The target is the excisionase from transposon Tn916 of Streptococcus agalactiae serotype V.

Target sequence: MKQTDIPIWERYTLTIEEASKYFRIGENKLRRLAEENKNANWLIMNGNRIQIKRKQFEKIIDTLDAI

Starting antibody Fv, numbered sequentially along each chain: VH: EVQLVQSGAEVKKPGASVKVSCKASGYTDEKDIDHWVRQAPGQGLEWIGGIVAELELIKYRQKFQGRVTMTADTSTSTVYMELSSLRSEDTAVYYCARSFYNRYTRRPSFYLDVWGQGTLVTVSS VL: DVQVTQSPSSLSASVGDRVTITCRSSQSLSDEKARSRLSWYLHKPGKAPQLLIYEASKRASGVPDRFSGSGSGTDFTLTISSLQPEDFATYYCMQVWDGIYTFGQGTKVEIK

The predicted pose of the binder on its target:
């Protein structure tokens, strides 16, 4: 059973690459944002692996460039 | 109408920390941004950082990275700024300020609309 | 980090004079983004700063119409058309770039 069968807009968590495509934000910017906010509830940090909670980050997109 | 009320003046020695509070009265949108800005004697305004308390999103000016911590207690509508390893050049008036999210246009603002009264922090031997 | 430079650093003027203050940022944005992210503040000793102009040209609530703002790109101007005694203060522009808020160094306006 392939995880790629779930459309990106229906996934609960996104990798940096997936989030970059979905939100149209550069990967380096997303990594920097994650490092600045390591303990935030919209992130899952596991060593080098960063996962973004899609629905929670959708609210953040409305405030980007302003913070 | 939103008002921001800050904690009182502080006198600290070099190497200590200070924690300033900023309590909001009135409505807070989950996407509103609370900011900290300071002015040292004879100097201009200097932005320190900002927090979106409800979304757990923080940004600091690089100069303060590692020395500043911003936190919030959303149940009391209060944000905090803690500055550690204080030096004499940290003597300043510290202001909180708010940028409002416009729910009708669904856009953030890029300006500091409402300001607290300021908190004098004095760092001296 | 974006650098924001005001000119002049200080000036003296008489009541009734037209005063012009300029603000220049080191970072170029589209004209629309630059305008939406530029604001002007008034600051008097012992008082909190006060928003005067937002989005480059829009007056904040309660701000007299003698204050106006203009500009785009990297260059912006605050104009006081007829200086009043209560207008002596330090004026700051501020620009936002990538979530970082940067003030100009300020312009002190002194009434002769």
């Amino acid at each position: 059973m392939k995880q790629t069968d779930i459309p990106i807009w229906e996934r609960y968590t996104l990798t940096i690459e997936e989030a970059s495509k979905y939100f149209r934000i550069g990967e380096n910017k997303l990594r920097r944002l994650a490092e600045e906010n390591k303990n935030a509830n919209w992130l899952i940090m596991n060593g080098n692996r960063i996962q973004i909670k899609r629905k929670q980050f959708e609210k953040i997109i409305d405030t980007l460039d302003a913070i | 109408e939103v008002q921001l009320v800050q904690s009182g003046a502080e006198v600290k020695k070099p190497g200590a920390s200070v924690k300033v509070s900023c309590k909001a009265s009135g409505y807070t949108d989950e996407k509103d941004i609370d900011h900290w800005v300071r002015q040292a004697p004879g100097q201009g305004l200097e932005w320190i950082g900002g927090i979106v308390a409800e979304l757990e999103l923080i940004k600091y000016r690089q100069k303060f990275q590692g020395r500043v911590t911003m936190t919030a207690d959303t149940s009391t509508s209060t944000v905090y700024m803690e500055l550690s390893s204080l030096r004499s050049e940290d003597t300043a008036v510290y202001y909180c300020a708010r940028s409002f999210y416009n729910r009708y246009t669904r856009r953030p603002s890029f300006y500091l609309d409402v300001w607290g009264q300021g908190t004098l922090v004095t760092v001296s031997s | 980090d974006v650098q924001v430079t005001q000119s002049p650093s200080s000036l003296s003027a008489s009541v009734g004079d037209r005063v012009t203050i300029t603000c220049r940022s080191s970072q170029s944005l589209s004209d629309e983004k630059a305008r939406s992210r530029l604001s002007w503040y008034l600051h008097k000793p012992g008082k909190a700063p006060q928003l005067l102009i937002y989005e480059a040209s829009k007056r904040a609530s309660g701000v007299p119409d003698r204050f106006s703002g203009s500009g785009s790109g990297t260059d912006f101007t605050l104009t006081i058309s007829s200086l009043q005694p209560e207008d002596f203060a330090t004026y700051y522009c501020m620009q936002v770039w990538d979530g970082i808020y940067t003030f100009g160094q300020g312009t002190k306006v002194e009434i002769k």

Every structure and binding outcome described here comes from computation rather than experiment.

Trial 1 puts threonine in place of heavy-chain Val52, glycine in place of heavy-chain Glu54 and tyrosine in place of heavy-chain Phe110. Predicted affinity decreases relative to the starting design. Thr52 loses valine's packing against target Ile67, while Tyr110 gains a hydrogen bond to target Asp65 but leaves target Ala66. Position 54 has no stable contact either way. The binder shifts, and the lost nonpolar contact may outweigh the new bond.

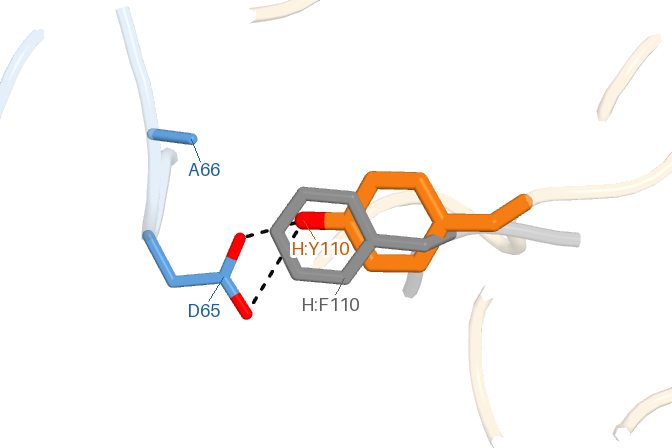
Tyrosine in place of heavy-chain Phe110 near target Asp65 and Ala66, with the old side chain gray, the new one orange and target residues blue. Here and below, any dashes link polar atoms that lie close in one sampled model; the text counts only contacts that most of the models share.

Trial 2 tries, in the heavy chain, valine in place of Gly50, valine in place of Leu55 and glutamine in place of Glu56. The result is a large predicted loss. Val55 keeps target Ile60 and reaches Thr63, but gives up target Lys59 and a backbone hydrogen bond to target Trp42. Gln56 retains most of glutamate's contacts, and Val50 makes no lasting one. The binder moves, perhaps because the branched valines fit poorly.

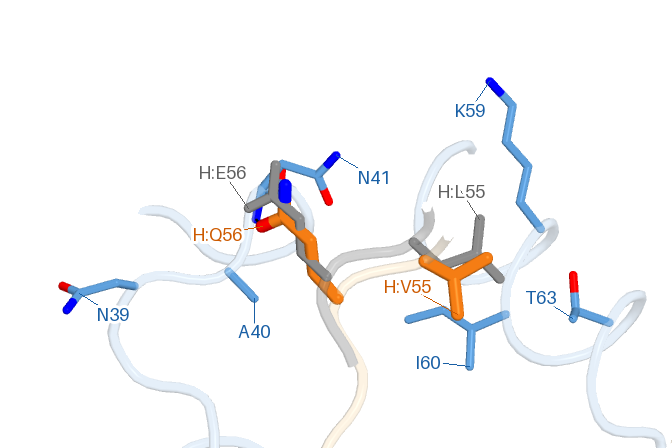
Glutamine in place of heavy-chain Glu56 and valine in place of heavy-chain Leu55, near target Asn41 and Ile60.

Trial 3 has arginine in place of heavy-chain Leu55, glycine in place of heavy-chain Pro108 and threonine in place of light-chain Leu38. This is predicted to be very harmful. Arg55 brings a positive charge beside target Lys59, where repulsion is likely, and Gly108 lacks the ring that rested on target Asp62 and Ala66. Position 38 stays off the interface, though neighbouring light-chain Arg37 loses its salt bridge to target Asp65.

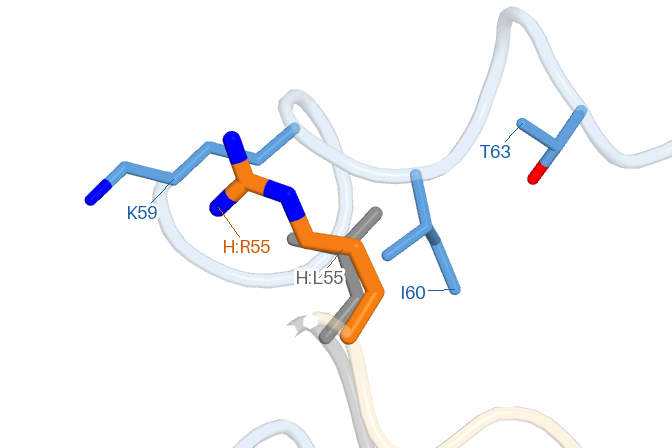
Arginine in place of heavy-chain Leu55, with target Lys59, Ile60 and Thr63.

Trial 4 combines isoleucine in place of heavy-chain Val52, arginine in place of heavy-chain Pro108 and glycine in place of light-chain Arg37. Predicted affinity decreases sharply. The complex is too uncertain for its contacts to be read, although glycine cannot supply arginine's salt bridge to target Asp65.

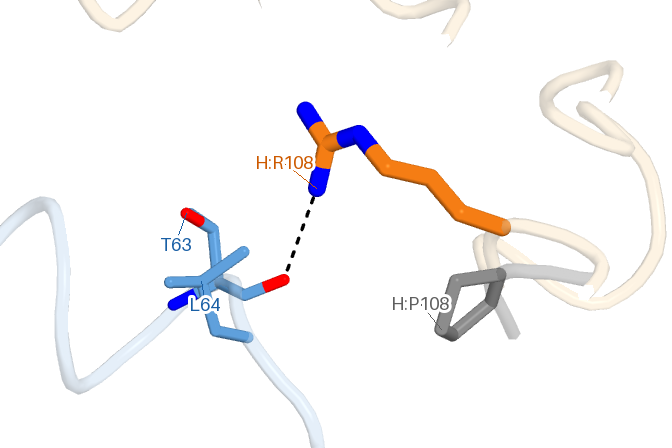
Arginine in place of heavy-chain Pro108 near target Thr63 and Leu64, with the old binder laid onto the new pose.

Trial 5 introduces asparagine in place of heavy-chain Glu54, histidine in place of heavy-chain Phe110 and arginine in place of light-chain Tyr101. Together they give a predicted loss. His110 packs much as phenylalanine does, and position 54 remains unengaged. Arg101 keeps the hydrogen bond to the backbone of target Ala66 but loses the packing against that residue. This may contribute, as may the broken salt bridge between heavy-chain Lys31 and target Asp62.

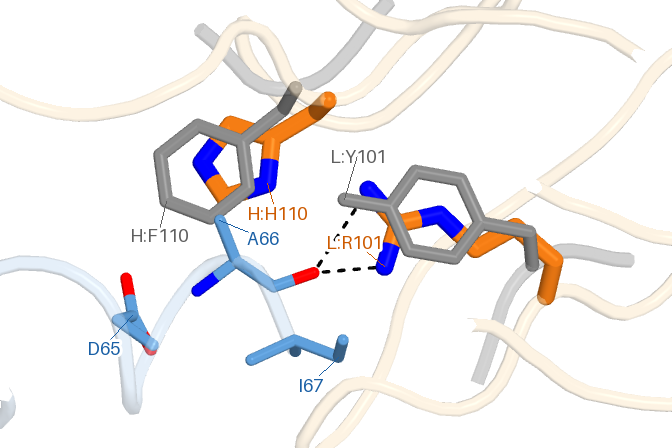
Histidine in place of heavy-chain Phe110 and arginine in place of light-chain Tyr101, with target Asp65, Ala66 and Ile67.

Trial 6 alters the heavy chain, with threonine in place of Glu56, phenylalanine in place of Leu57 and proline in place of Ser109. The set is predicted to be harmful. Thr56 preserves glutamate's contacts, and Phe57 adds target Leu33, Ile60 and Leu64 to leucine's partners, Trp42 and Ile67. However, the binder shifts and heavy-chain Lys31 leaves target Asp62 and Thr63. Proline might distort its loop, but the local contacts do not explain the result.

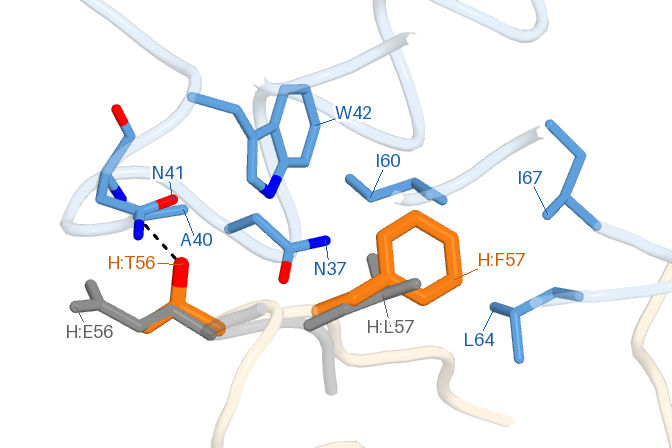
Phenylalanine in place of heavy-chain Leu57 and threonine in place of heavy-chain Glu56, near target Asn41, Trp42 and Leu64.

Trial 7, still on the starting design, puts phenylalanine in place of heavy-chain Leu57, tyrosine in place of heavy-chain Phe110 and tyrosine in place of light-chain Gly99. Predicted affinity increases, and this design becomes the current lead. Phe57 again spans the hydrophobic patch around target Trp42, and Tyr110 hydrogen-bonds to target Asp65. Where glycine offered only a backbone bond, Tyr99 lies against target Leu64 and Ala66 and bonds to both the backbone and side chain of Asp65. Phe57 and Tyr110 each appear in an earlier predicted loss, so Tyr99 or the combination may make the difference.

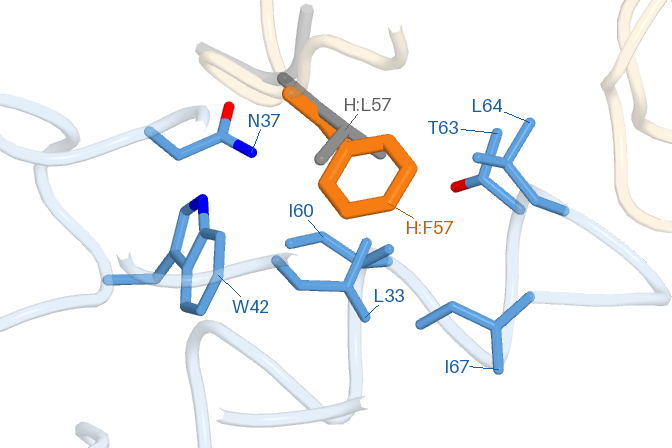
Phenylalanine in place of heavy-chain Leu57, among target Leu33, Trp42, Ile60, Leu64 and Ile67.

Trial 8 tries glutamate in place of Leu55, threonine in place of Glu56 and aspartate in place of Asn102 in the heavy chain, with glycine in place of light-chain Tyr99. The predicted loss against the current lead is large. No reliable pose emerges. Plausible causes are the removal of the Tyr99 ring and the arrival of a charge where leucine touched target Ile60.

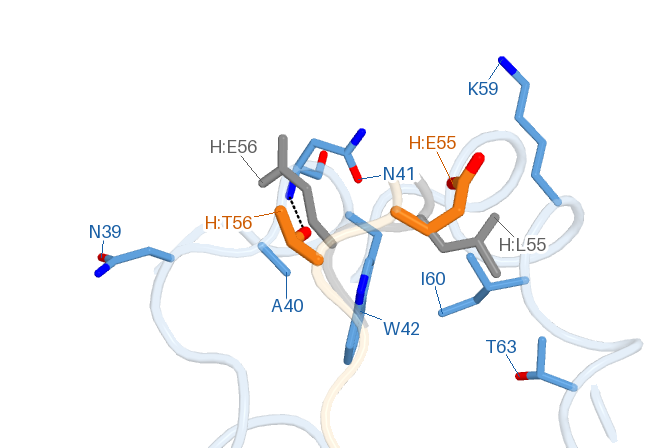
Threonine in place of heavy-chain Glu56 and glutamate in place of heavy-chain Leu55, near target Asn41, Lys59 and Ile60.

Trial 9 has valine in place of heavy-chain Lys59, isoleucine in place of light-chain Asp98 and lysine in place of light-chain Tyr99. Predicted affinity decreases greatly. Val59 loses lysine's contact with target Leu33 and its hydrogen bond to the backbone of target Ile67. Ile98 touches target Ala66 and Ile67 but cannot form aspartate's salt bridge with target Lys29. Lys99 only grazes the target. All three substitutions remove polar interactions, so each may share in the cost.

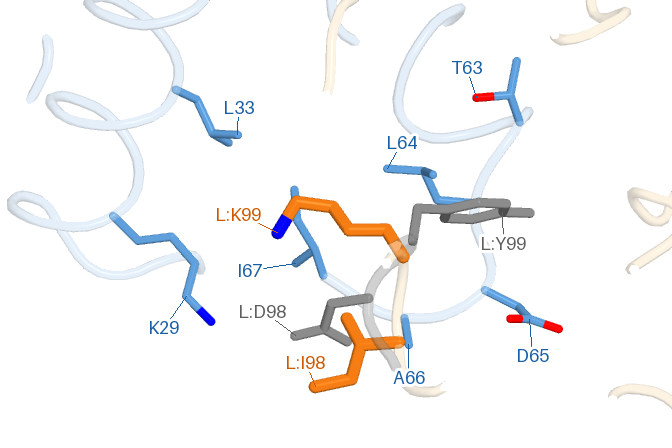
Lysine in place of light-chain Tyr99 and isoleucine in place of light-chain Asp98, near target Lys29, Asp65 and Ile67.

Trial 10 brings valine in place of Leu55, methionine in place of Phe57 and valine in place of Lys59 in the heavy chain, plus phenylalanine in place of light-chain Asp98. These are predicted to be very harmful. Each replaces a residue that contacts the target, but the binder cannot be placed with confidence, leaving the cause unresolved.

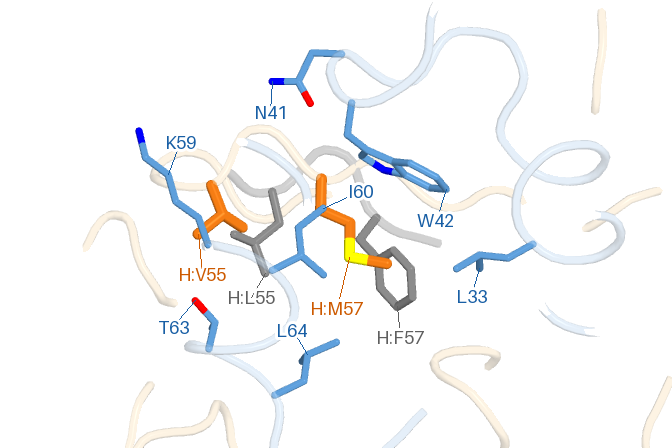
Methionine in place of heavy-chain Phe57 and valine in place of heavy-chain Leu55, near target Trp42, Ile60 and Leu64.

Trial 11 uses glutamine in place of heavy-chain Glu56, threonine in place of light-chain Leu38 and aspartate in place of light-chain Trp97. There is a slight predicted gain, and all three carry forward. Like glutamate, Gln56 rests on target Ala40 and Asn41, bonds to the Asn41 backbone and uses its own backbone to bond to target Trp42, suggesting that the charge is dispensable. Neither light-chain position holds a contact, so the gain is unexplained.

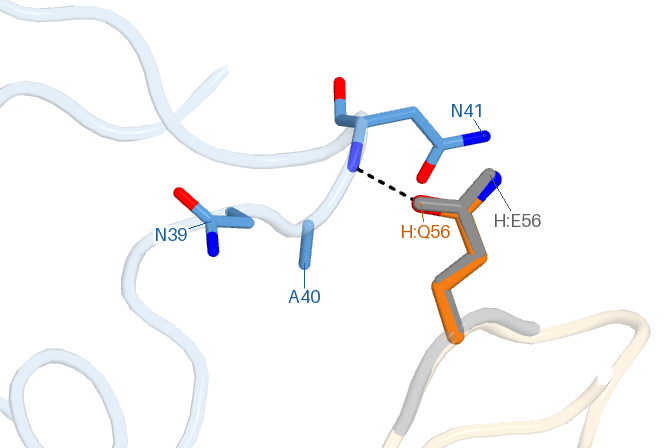
Glutamine in place of heavy-chain Glu56, with target Asn39, Ala40 and Asn41.

Trial 12 puts isoleucine in place of heavy-chain Thr105, alanine in place of heavy-chain Tyr110 and glycine in place of light-chain Tyr99. A predicted loss follows. Removing the tyrosines takes away their hydrogen bonds to target Asp65 and the packing of Tyr99 on target Leu64 and Ala66. Position 105 has no stable contact. New contacts from heavy-chain Gln62 and Gln65 to target Arg32 apparently fail to compensate.

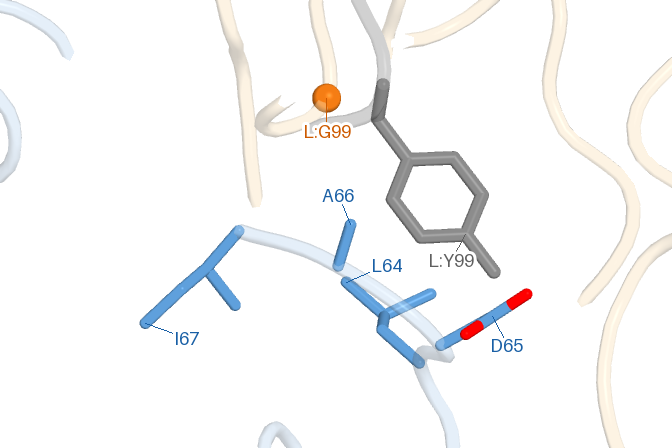
Glycine in place of light-chain Tyr99, with target Leu64, Asp65, Ala66 and Ile67.

Trial 13 combines leucine in place of Phe100, aspartate in place of Asn102 and isoleucine in place of Thr105 in the heavy chain with arginine in place of light-chain Glu32. The set is predicted to be helpful and joins the current lead. None of these positions touches the target steadily before or after, and heavy-chain Lys31 merely gains contact with target Thr63. Loop shape or longer-range electrostatics could be involved, but the contacts offer little explanation.

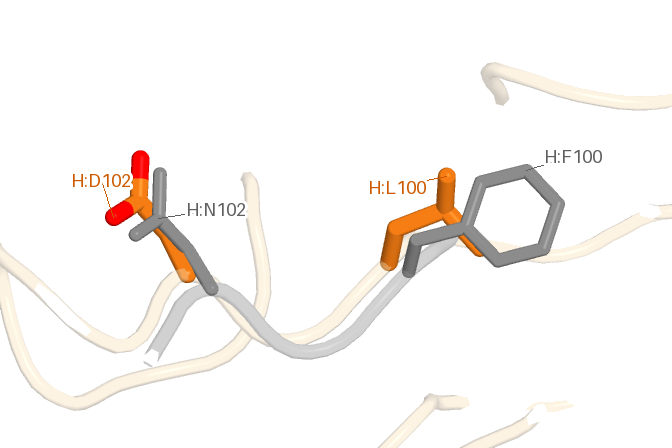
Leucine in place of heavy-chain Phe100 and aspartate in place of heavy-chain Asn102, with no target residue close enough to draw.

Trial 14 introduces valine in place of heavy-chain Gln56, methionine in place of heavy-chain Phe57 and isoleucine in place of light-chain Tyr99. Predicted affinity decreases steeply. The modelled pose is unreliable, so one can only infer that these nonpolar side chains substitute poorly for the aromatic rings or the hydrogen-bonding groups they replace.

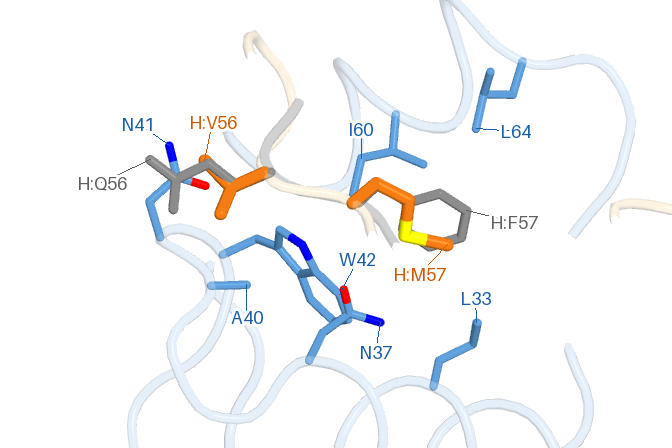
Methionine in place of heavy-chain Phe57 and valine in place of heavy-chain Gln56, near target Ala40, Asn41 and Trp42.

Trial 15 tries leucine in place of heavy-chain Phe57, histidine in place of heavy-chain Tyr110 and glycine in place of light-chain Tyr99. The outcome is a large predicted loss. Leu57 keeps target Trp42 and Ile60 but no longer reaches Leu33, Leu64 or Ile67, and Gly99 just brushes target Ala66. His110 still bonds to target Asp65, which points to the missing rings at 57 and 99 as the likelier cause.

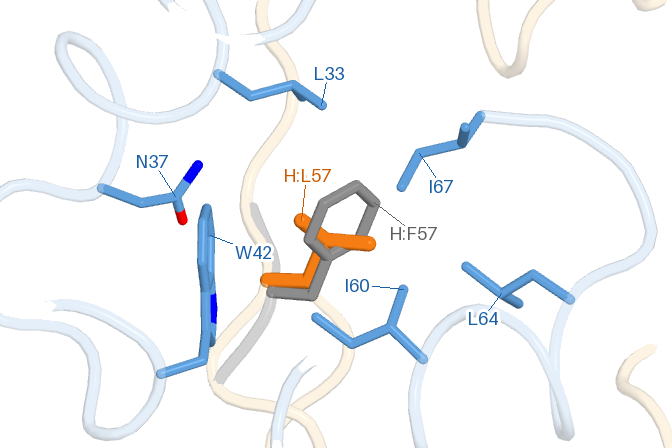
Leucine in place of heavy-chain Phe57, among target Leu33, Trp42, Ile60, Leu64 and Ile67.

The best design overall comes from trial 13. It carries the substitutions of trials 7, 11 and 13 and shows a large predicted gain over the start.

Final sequence: VH: EVQLVQSGAEVKKPGASVKVSCKASGYTDEKDIDHWVRQAPGQGLEWIGGIVAELQFIKYRQKFQGRVTMTADTSTSTVYMELSSLRSEDTAVYYCARSLYDRYIRRPSYYLDVWGQGTLVTVSS VL: DVQVTQSPSSLSASVGDRVTITCRSSQSLSDRKARSRTSWYLHKPGKAPQLLIYEASKRASGVPDRFSGSGSGTDFTLTISSLQPEDFATYYCMQVDDYIYTFGQGTKVEIK

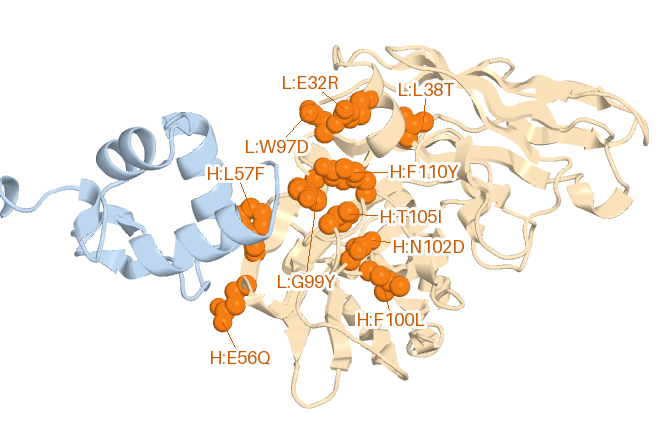
The final complex, with the target pale blue, the binder pale orange and side chains that differ from the start as orange spheres.

Against this target, the predictions favor a binder that covers the hydrophobic patch of Leu33, Trp42, Ile60, Leu64 and Ile67 and pairs with the polar groups around it. Heavy-chain positions 55 to 60 do much of this work. The preferred pattern is leucine at 55, an aromatic phenylalanine at 57, a hydrogen-bonding glutamine or glutamate at 56 beside target Asn41, and lysine at 59 to reach the backbone of target Ile67. The backbones of heavy-chain Ile58 and Tyr60 bond to target Asn37 and Glu36, respectively.

Near the target's C-terminal end, the predictions favor tyrosine at light-chain 99, which both packs and hydrogen-bonds, and aspartate at light-chain 98 opposite target Lys29. In the final model, target Asp65 also takes a hydrogen bond from heavy-chain Tyr110 and a salt bridge from heavy-chain Arg107, while heavy-chain Pro108 rests on target Leu64.

The predictions disfavor charged or shorter residues at heavy-chain 55, removal of the rings at heavy-chain 57 and light-chain 99, replacement of heavy-chain Pro108, and nonpolar residues at heavy-chain 59 and light-chain 98. Because every trial changes several positions, each preference is inferred from combinations of substitutions.